# Editing an antibody against an excisionase family protein

The target is an excisionase family DNA binding protein from Prosthecobacter: MPTTDHPIVPTQSDVLLAQKSYRILGKLSEGRDAPMGIKIGGQEVEIPGVLCGILFDALAKVAEGKGVALKSIEEEVSPQEAAELLNVSRPFAARLFDEGAFPSRKVGSHRRALASEVIAYKEREKQARLKALEELAAYDQSLNLGIQ

The starting antibody Fv, numbered sequentially along each chain: VH: QVQLTESGPGLVAPSQSLSITCTVSGFSLTIYAMHWVRQPPGKGLEWLVVIWGYDGTSYNSALKSRLSISKDNSKSQVFLKMNSLQTDDTAMYYCARKSGMDYWGQGTTLTVSS VL: DIELTQSPATLSVTPGDSVSLSCRASQSVDDNLHWYQQKSHESPRLLIKYIDELESGIPSRFSGSGSGTDFTLSINSVETEDFGMYFCQQSDDSPYTFGGGTKLEIK

In silico complex, binder last:
């Protein structure tokens, strides 16, 4: 059975099943983060929407033939753990703690922040980046049409 | 380099609303937390609210129903609004950055008087 | 809300004396305790962050100590420019409250 740190490497049959499942769930779901119900042995189980997004991501990766691993995170994270969540250098993550990008506190020599707050920062940065790209694309289209 | 400057109305009648602006330079509001702190004449410091780099907020619970904070990262401005002003809201209002507030503005005086 | 109680309320000293200012929290704030100085008609100035970290540009005669709920700001050999108000503040949990302050005045 897989663990949080042990990747699952799909077989060919896993890839084919993931491709099918990904298509079917994409058509049936209310959105990637909407809760869904499943039925196992006559029992109905509702899956929280936050886990449904993980399921969609895992199916997409396996459908591409890629391995997957599940890693849990603690409620609070250090700058090193935040750097991993944000995919940035440890010094940059440490600055985010120190400058107040999200709430943080100090316990002894260690800085801590809620993982949820770090993830909220990540999402805000992603949305800001997407918005900037949309604005640049709109500007480029106005130039390409010769309107300016 | 780093500068913070508050601006506000100065004198306001009771029951009206306060709107004050902190304009900053030398650093990014997308990273640095910004706080509002007030000081009634001859009294101590009272923390009001923080807006974090990610736009989340935390309010002094005693004042939360009357306070609102927002910011415009592109204009480097932080805004404080306070409704239903009373005379005991008369104070110097400061903005300051990050925990362990290393830079403070000069403050802007609010007088609530009829 | 975390209450910070500063004592004494007023401390009268002669330049050259060494002094200690107390700040007591109603519950543990871990290391999230900061000290500010405020002179007449000026904005507060950060002296010490996180109990004992001296802010850049602050004279080494200032130091901080303590843990959890009991904290001390120490000034070795007080100078005339040190007279004014001193506030502690916690940043452990919102609201990020200040102490009532200690007035350091010339005797």
């Amino acid at each position: 059975m897989p663990t949080t740190d042990h990747p699952i490497v799909p077989t060919q049959s896993d890839v084919l099943l993931a491709q099918k499942s990904y298509r079917i769930l994409g058509k049936l779901s209310e959105g990637r983060d909407a809760p869904m119900g499943i039925k196992i042995g006559g029992q109905e189980v509702e899956i929280p929407g936050v886990l449904c997004g993980i399921l969609f991501d895992a199916l997409a990766k396996v459908a591409e033939g890629k391995g997957v691993a599940l890693k849990s995170i603690e409620e609070e994270v250090s700058p090193q753990e935040a750097a991993e969540l944000l995919n940035v250098s440890r010094p940059f993550a440490a600055r985010l703690f120190d400058e107040g990008a999200f709430p943080s506190r100090k316990v002894g020599s260690h800085r801590r922040a809620l993982a949820s707050e770090v993830i909220a920062y990540k999402e805000r940065e992603k949305q800001a980046r997407l918005k900037a790209l949309e604005e640049l694309a709109a500007y480029d289209q106005s130039l390409n049409l010769g309107i300016q | 380099q780093v500068q913070l400057t508050e601006s506000g109305p100065g004198l306001v009648a009771p029951s009206q609303s306060l709107s004050i602006t902190c304009t900053v330079s030398g650093f990014s509001l997308t990273i640095y937390a910004m706080h509002w702190v007030r000081q009634p004449p001859g009294k101590g410091l009272e923390w009001l609210v923080v807006i974090w780099g990610y736009d989340g907020t935390s309010y002094n619970s005693a004042l939360k129903s009357r306070l609102s904070i927002s910011k415009d990262n592109s204009k480097s401005q932080v805004f404080l609004k306070m409704n239903s002003l009373q005379t005991d809201d008369t104070a110097m209002y400061y903005c300051a950055r990050k925990s362990g507030m290393d830079y403070w503005g000069q403050g802007t005086t609010l007088t609530v008087s009829s | 809300d975390i209450e910070l109680t500063q004592s004494p309320a007023t401390l009268s000293v002669t330049p050259g004396d060494s002094v200690s200012l107390s700040c007591r929290a109603s519950q543990s704030v871990d290391d999230n305790l900061h000290w500010y100085q405020q002179k007449s008609h000026e904005s507060p100035r950060l002296l010490i962050k996180y109990i004992d970290e001296l802010e850049s540009g602050i004279p080494s005669r200032f130091s901080g100590s303590g843990s959890g709920t009991d904290f001390t700001l120490s000034i070795n050999s007080v100078e005339t420019e040190d007279f004014g108000m001193y506030f502690c503040q916690q940043s452990d949990d919102s609201p990020y409250t200040f102490g009532g302050g200690t007035k350091l005045e010339i005797k």

All structures here are computed models, and all binding outcomes are predictions rather than measurements.

## Step 1: VH Arg98, VL Thr50

Problem: VH Lys98 forms a salt bridge with target Glu99, and VL Tyr50 rests against target Lys106. What would you expect with arginine in place of Lys98 and threonine in place of Tyr50?

Solution: Expect much weaker binding, with no reliable pose. Arginine's bulk or the missing ring could be responsible. The starting design remains the running best.

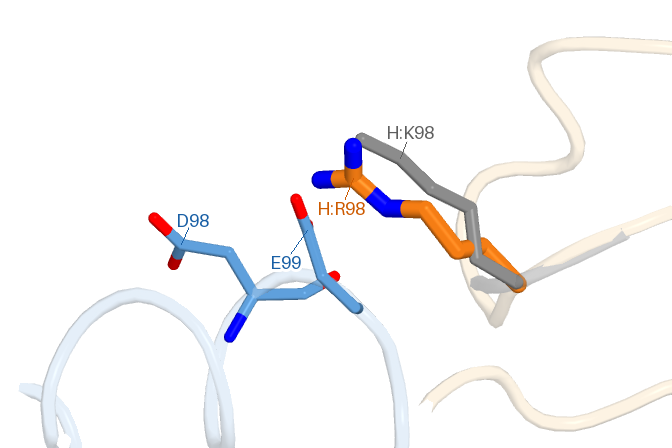
VH Arg98 overlaid on the earlier pose near target Asp98 and Glu99, with the old side chain gray, the new orange and the target blue. In every panel, a dashed line is a polar contact in that particular model; a bond that most other predictions lack is treated as absent in the text.

## Step 2: VH Phe54

Problem: VH Tyr54 hydrogen-bonds to target Glu117 and Ala101 and nestles against Phe102, Pro103, Ala120 and Tyr121. Does phenylalanine in place of Tyr54 cost any binding?

Solution: Yes, predicted binding falls sharply, and the pose is uncertain. Only the hydroxyl is removed, so its bond to Glu117 probably matters.

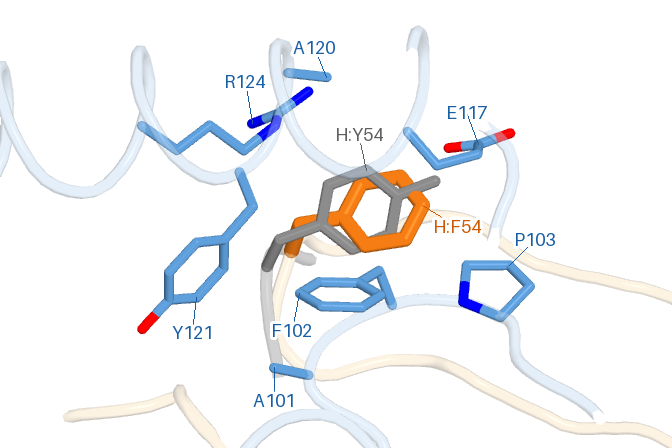
VH Phe54 with target Phe102, Pro103, Glu117 and Tyr121.

## Step 3: VH Thr32, VL Asp32

Problem: VH Tyr32 hydrogen-bonds to target Glu99. VL Asn32 lies against target Arg105 and Lys106, bonding to the latter's backbone. With threonine in place of Tyr32 and aspartate in place of Asn32, which way does binding move?

Solution: Steeply downward in the prediction, without a dependable pose. Aspartate cannot donate asparagine's hydrogen bond, though either edit could be responsible.

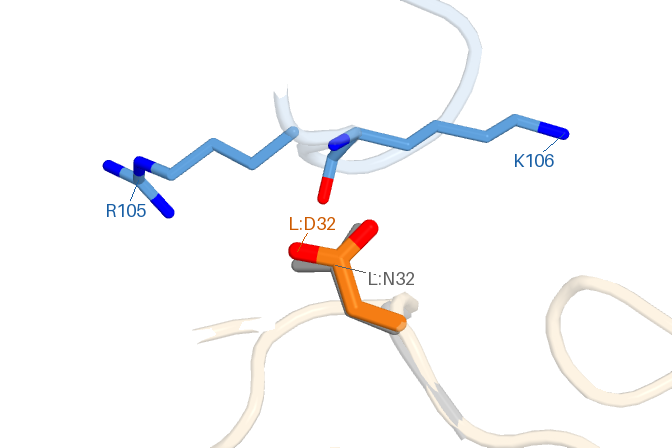
VL Asp32 overlaid on the earlier pose near target Arg105 and Lys106.

## Step 4: VH Phe52, VL Ser30

Problem: VH Trp52 covers target Gly100, Phe102 and Pro103, while VL Asp30 pairs with target Arg105. Would phenylalanine in place of Trp52 and serine in place of Asp30 make a stronger or weaker binder?

Solution: Neither; predicted binding is comparable. Phe52 keeps the same partners and Ser30 touches target Val107, suggesting that a smaller ring suffices and this salt bridge is dispensable. The edits are not kept.

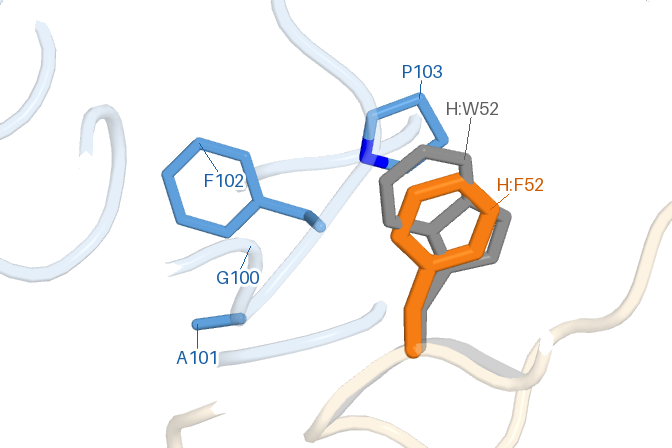
VH Phe52 with target Gly100 through Pro103.

## Step 5: VH Val31, VL Gln32

Problem: VH Ile31 contacts target Leu96, Glu99 and Ala101; VL Asn32 bonds to target Lys106's backbone. What would you expect with valine in place of Ile31 and glutamine in place of Asn32?

Solution: Expect far weaker binding and no trustworthy pose. Both edits preserve chemistry but alter length, so reach may matter at either site.

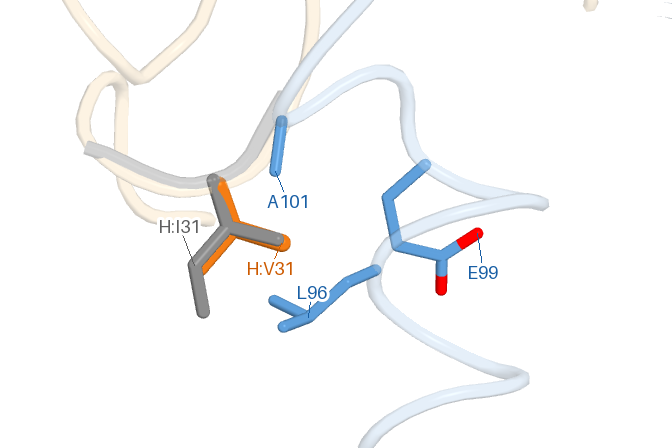
VH Val31 overlaid on the earlier pose near target Leu96, Glu99 and Ala101.

## Step 6: VH Thr55

Problem: VH Asp55 forms a salt bridge with target Arg124. Does threonine in place of Asp55 cost anything?

Solution: Yes, predicted binding is lower, and the pose is unsettled. Losing the negative charge beside the arginine is the likely cause.

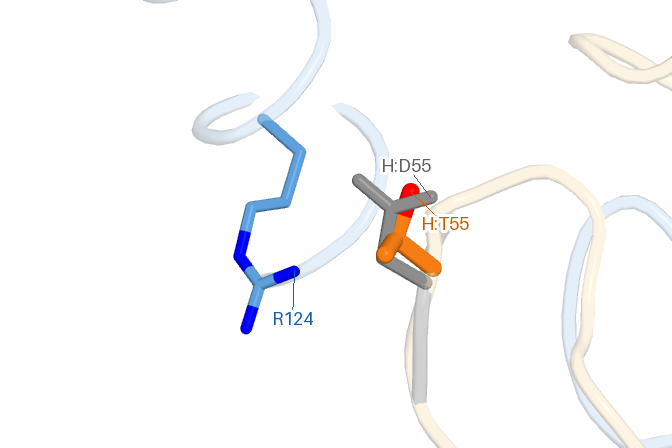
VH Thr55 with target Arg124.

## Step 7: VH Phe31, VH Phe32

Problem: VH Ile31 touches target Leu96 and Glu99, and VH Tyr32 hydrogen-bonds to Glu99. With phenylalanine in place of both, which way does binding move?

Solution: Downward, the model predicts, with no reliable pose. Phe31 may fit poorly, or Phe32 may miss the hydroxyl.

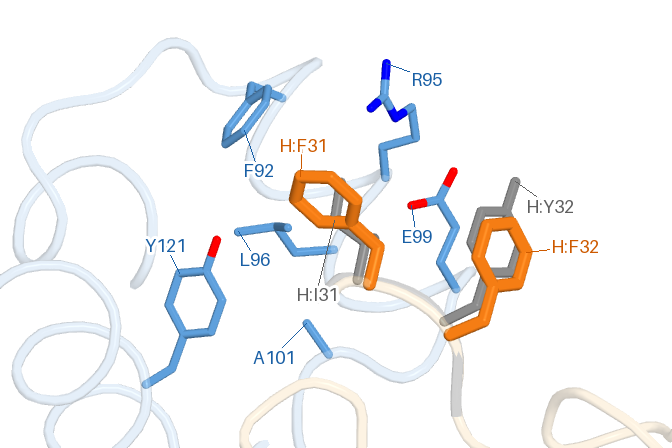
VH Phe31 and Phe32 with target Arg95, Leu96 and Glu99.

## Step 8: VH Asp53

Problem: VH Gly53 makes backbone hydrogen bonds with target Gly100 and Ala101. Would aspartate in place of Gly53 make a stronger or weaker binder?

Solution: Much weaker, as modelled, and without a convincing pose. Backbones this close probably leave no room for a charged side chain.

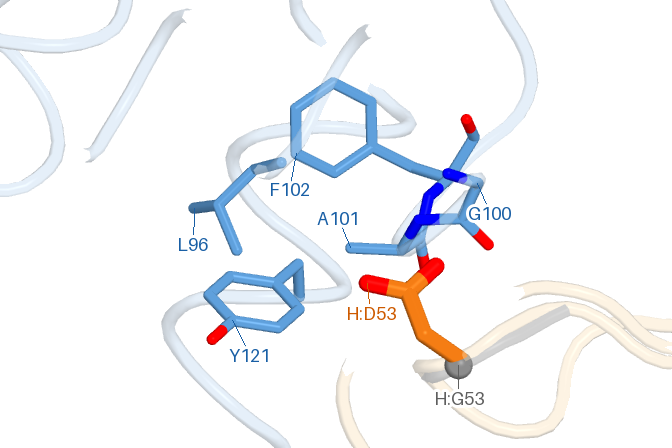
VH Asp53 overlaid on the earlier pose near target Leu96, Gly100 and Ala101.

## Step 9: VL Phe92

Problem: VL Asp92 forms a salt bridge with target Arg105. What would you expect with phenylalanine in place of Asp92?

Solution: Expect much stronger binding; this becomes the running best. Phe92 lies against Arg105 and adds a backbone hydrogen bond. VL Asp93 gains a salt bridge to Arg105 as VL Asp30 loses one, and VH Lys71 nears the like-charged target Arg124. The ring plausibly suits arginine's flat, charged end while a neighbor supplies the countercharge.

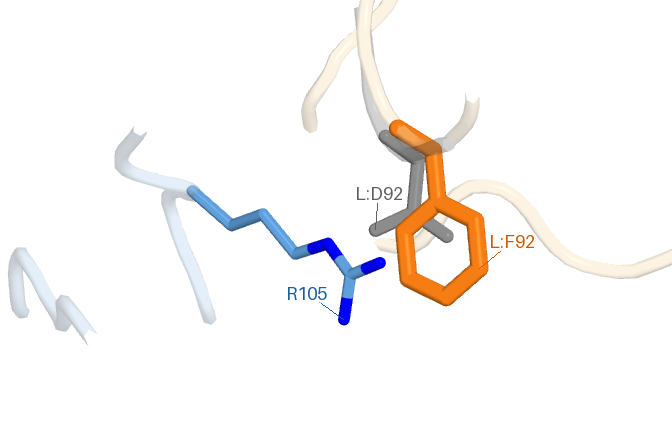
VL Phe92 with target Arg105.

## Step 10: VH Val54, VL Ile92

Problem: VH Tyr54 reaches target Glu117, and VL Phe92 leans on target Arg105. Do valine in place of Tyr54 and isoleucine in place of Phe92 cost anything?

Solution: Yes, much predicted binding is lost, along with any clear pose. Both rings disappear, and step 2 suggests that losing Tyr54 could suffice.

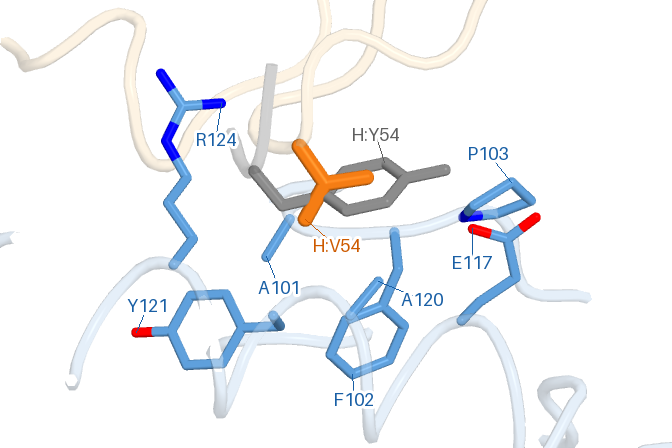
VH Val54 with target Phe102, Pro103, Glu117 and Tyr121.

## Step 11: VH Tyr52, VH Val54

Problem: VH Trp52 and Tyr54 both contact target Phe102 and Pro103. With tyrosine in place of Trp52 and valine in place of Tyr54, which way does binding move?

Solution: Sharply downward in the prediction, leaving the pose uncertain. Val54 is the likelier cause, since position 52 tolerates a smaller ring in step 4.

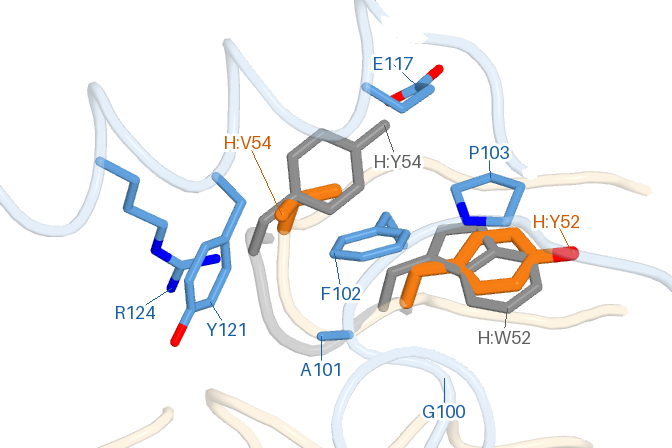
VH Tyr52 and Val54 with target Phe102, Pro103 and Glu117.

## Step 12: VH Asn99, VL Gly31

Problem: VH Ser99 has no steady target contact; VL Asp31 touches and hydrogen-bonds to target Lys106 and Gly108. Would asparagine in place of Ser99 and glycine in place of Asp31 make a stronger or weaker binder?

Solution: Stronger, by prediction, and both edits join the running best. Asn99 grazes target Ser104, Gly31 only brushes Lys106, and VL Asp30 now bonds to Gly108's backbone. These contacts do not clearly explain the gain.

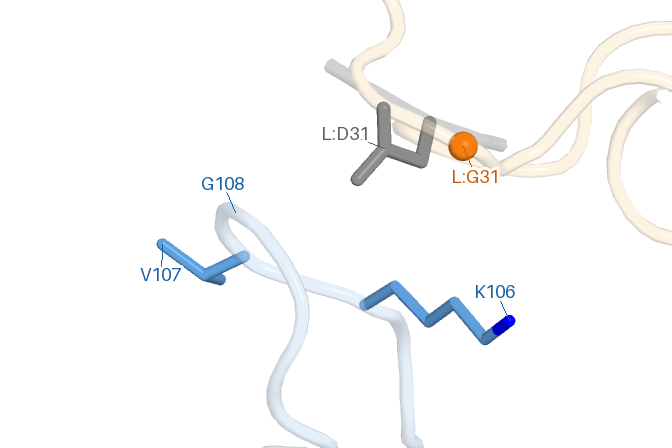
VL Gly31 with target Lys106, Val107 and Gly108.

## Step 13: VH Ser55, VL Lys93

Problem: VH Asp55 now only skims target Arg124, as VL Asp93 does target Arg105. What would you expect with serine in place of Asp55 and lysine in place of Asp93?

Solution: Expect far weaker binding. Ser55 still skims Arg124, and Lys93 has no steady partner. Arg124 loses backbone hydrogen bonds from VH Thr30 and Gly53 but gains one from VH Tyr54. Removing acids near arginines, and adding a positive charge, probably weakens attraction.

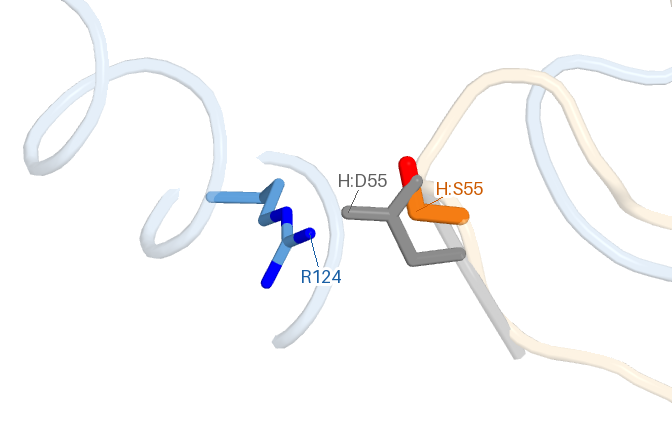
VH Ser55 with target Arg124.

## Step 14: VH Trp54, VL Leu50

Problem: VH Tyr54 bonds to target Glu117, and VL Tyr50 contacts target Lys106. Do tryptophan in place of Tyr54 and leucine in place of Tyr50 cost anything?

Solution: Yes, predicted binding drops steeply, with no dependable pose. Tryptophan may not reproduce the hydroxyl's bond, though losing Tyr50 could also contribute.

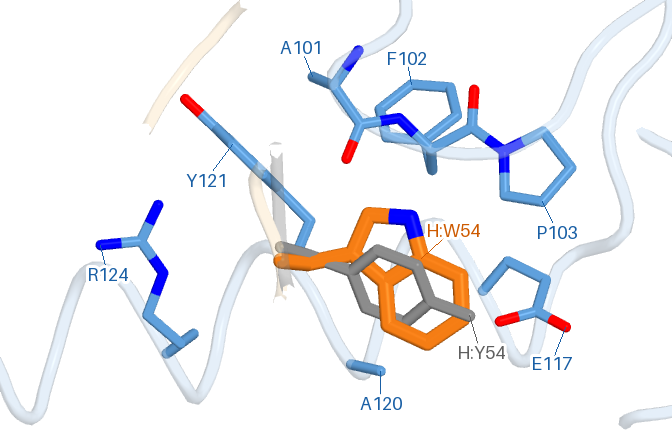
VH Trp54 overlaid on the earlier pose near target Phe102, Glu117 and Tyr121.

## Step 15: VH Thr32, VH Val100

Problem: VH Tyr32 touches and hydrogen-bonds to target Glu99; VH Gly100 has no steady contact. With threonine in place of Tyr32 and valine in place of Gly100, which way does binding move?

Solution: Upward: predicted binding improves, and both edits are kept. Thr32 retains the Glu99 bond. Val100 makes no steady contact, but VH Asn99 gains hydrogen bonds to target Phe97, Asp98 and Ser104, perhaps because its loop settles differently. Thr32's presence here points to VL Asp32 in step 3, although the surrounding sequence differs.

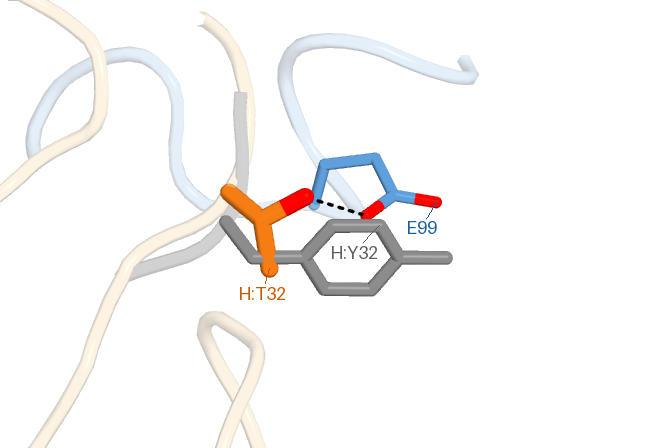
VH Thr32 with target Glu99.

## What this target wants

The best design overall carries VH Thr32, Asn99 and Val100 with VL Gly31 and Phe92. It has a confidently modelled interface and is predicted to bind far better than the start: VH: QVQLTESGPGLVAPSQSLSITCTVSGFSLTITAMHWVRQPPGKGLEWLVVIWGYDGTSYNSALKSRLSISKDNSKSQVFLKMNSLQTDDTAMYYCARKNVMDYWGQGTTLTVSS VL: DIELTQSPATLSVTPGDSVSLSCRASQSVDGNLHWYQQKSHESPRLLIKYIDELESGIPSRFSGSGSGTDFTLSINSVETEDFGMYFCQQSFDSPYTFGGGTKLEIK

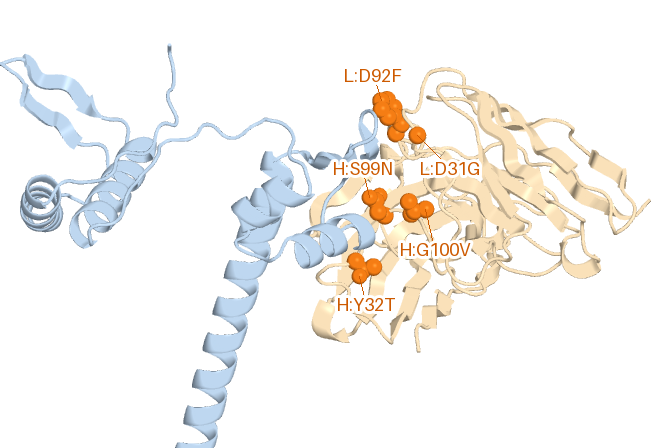
The final complex, target pale blue and binder pale orange, with changed side chains as orange spheres.

Around target Glu99 to Pro103, the predictions favor close backbone pairing through VH Ile31, Ala33 and Gly53, an aromatic ring at VH 52, and tyrosine at VH 54 to reach target Glu117. Target Glu99 is served by VH Lys98 and a hydroxyl at VH 32, with VH Asn99 bonding nearby.

For the target's basic residues, they favor VL Phe92 against Arg105, VL Asn32, Tyr50 and Glu53 at Lys106, and VH Asp55 beside Arg124.

They disfavor replacing VH Tyr54, Gly53 or Asp55. Changing VH Ile31, VH Lys98, VL Asn32 or VL Tyr50, or putting lysine at VL 93, also looks risky, though that evidence comes only from paired edits.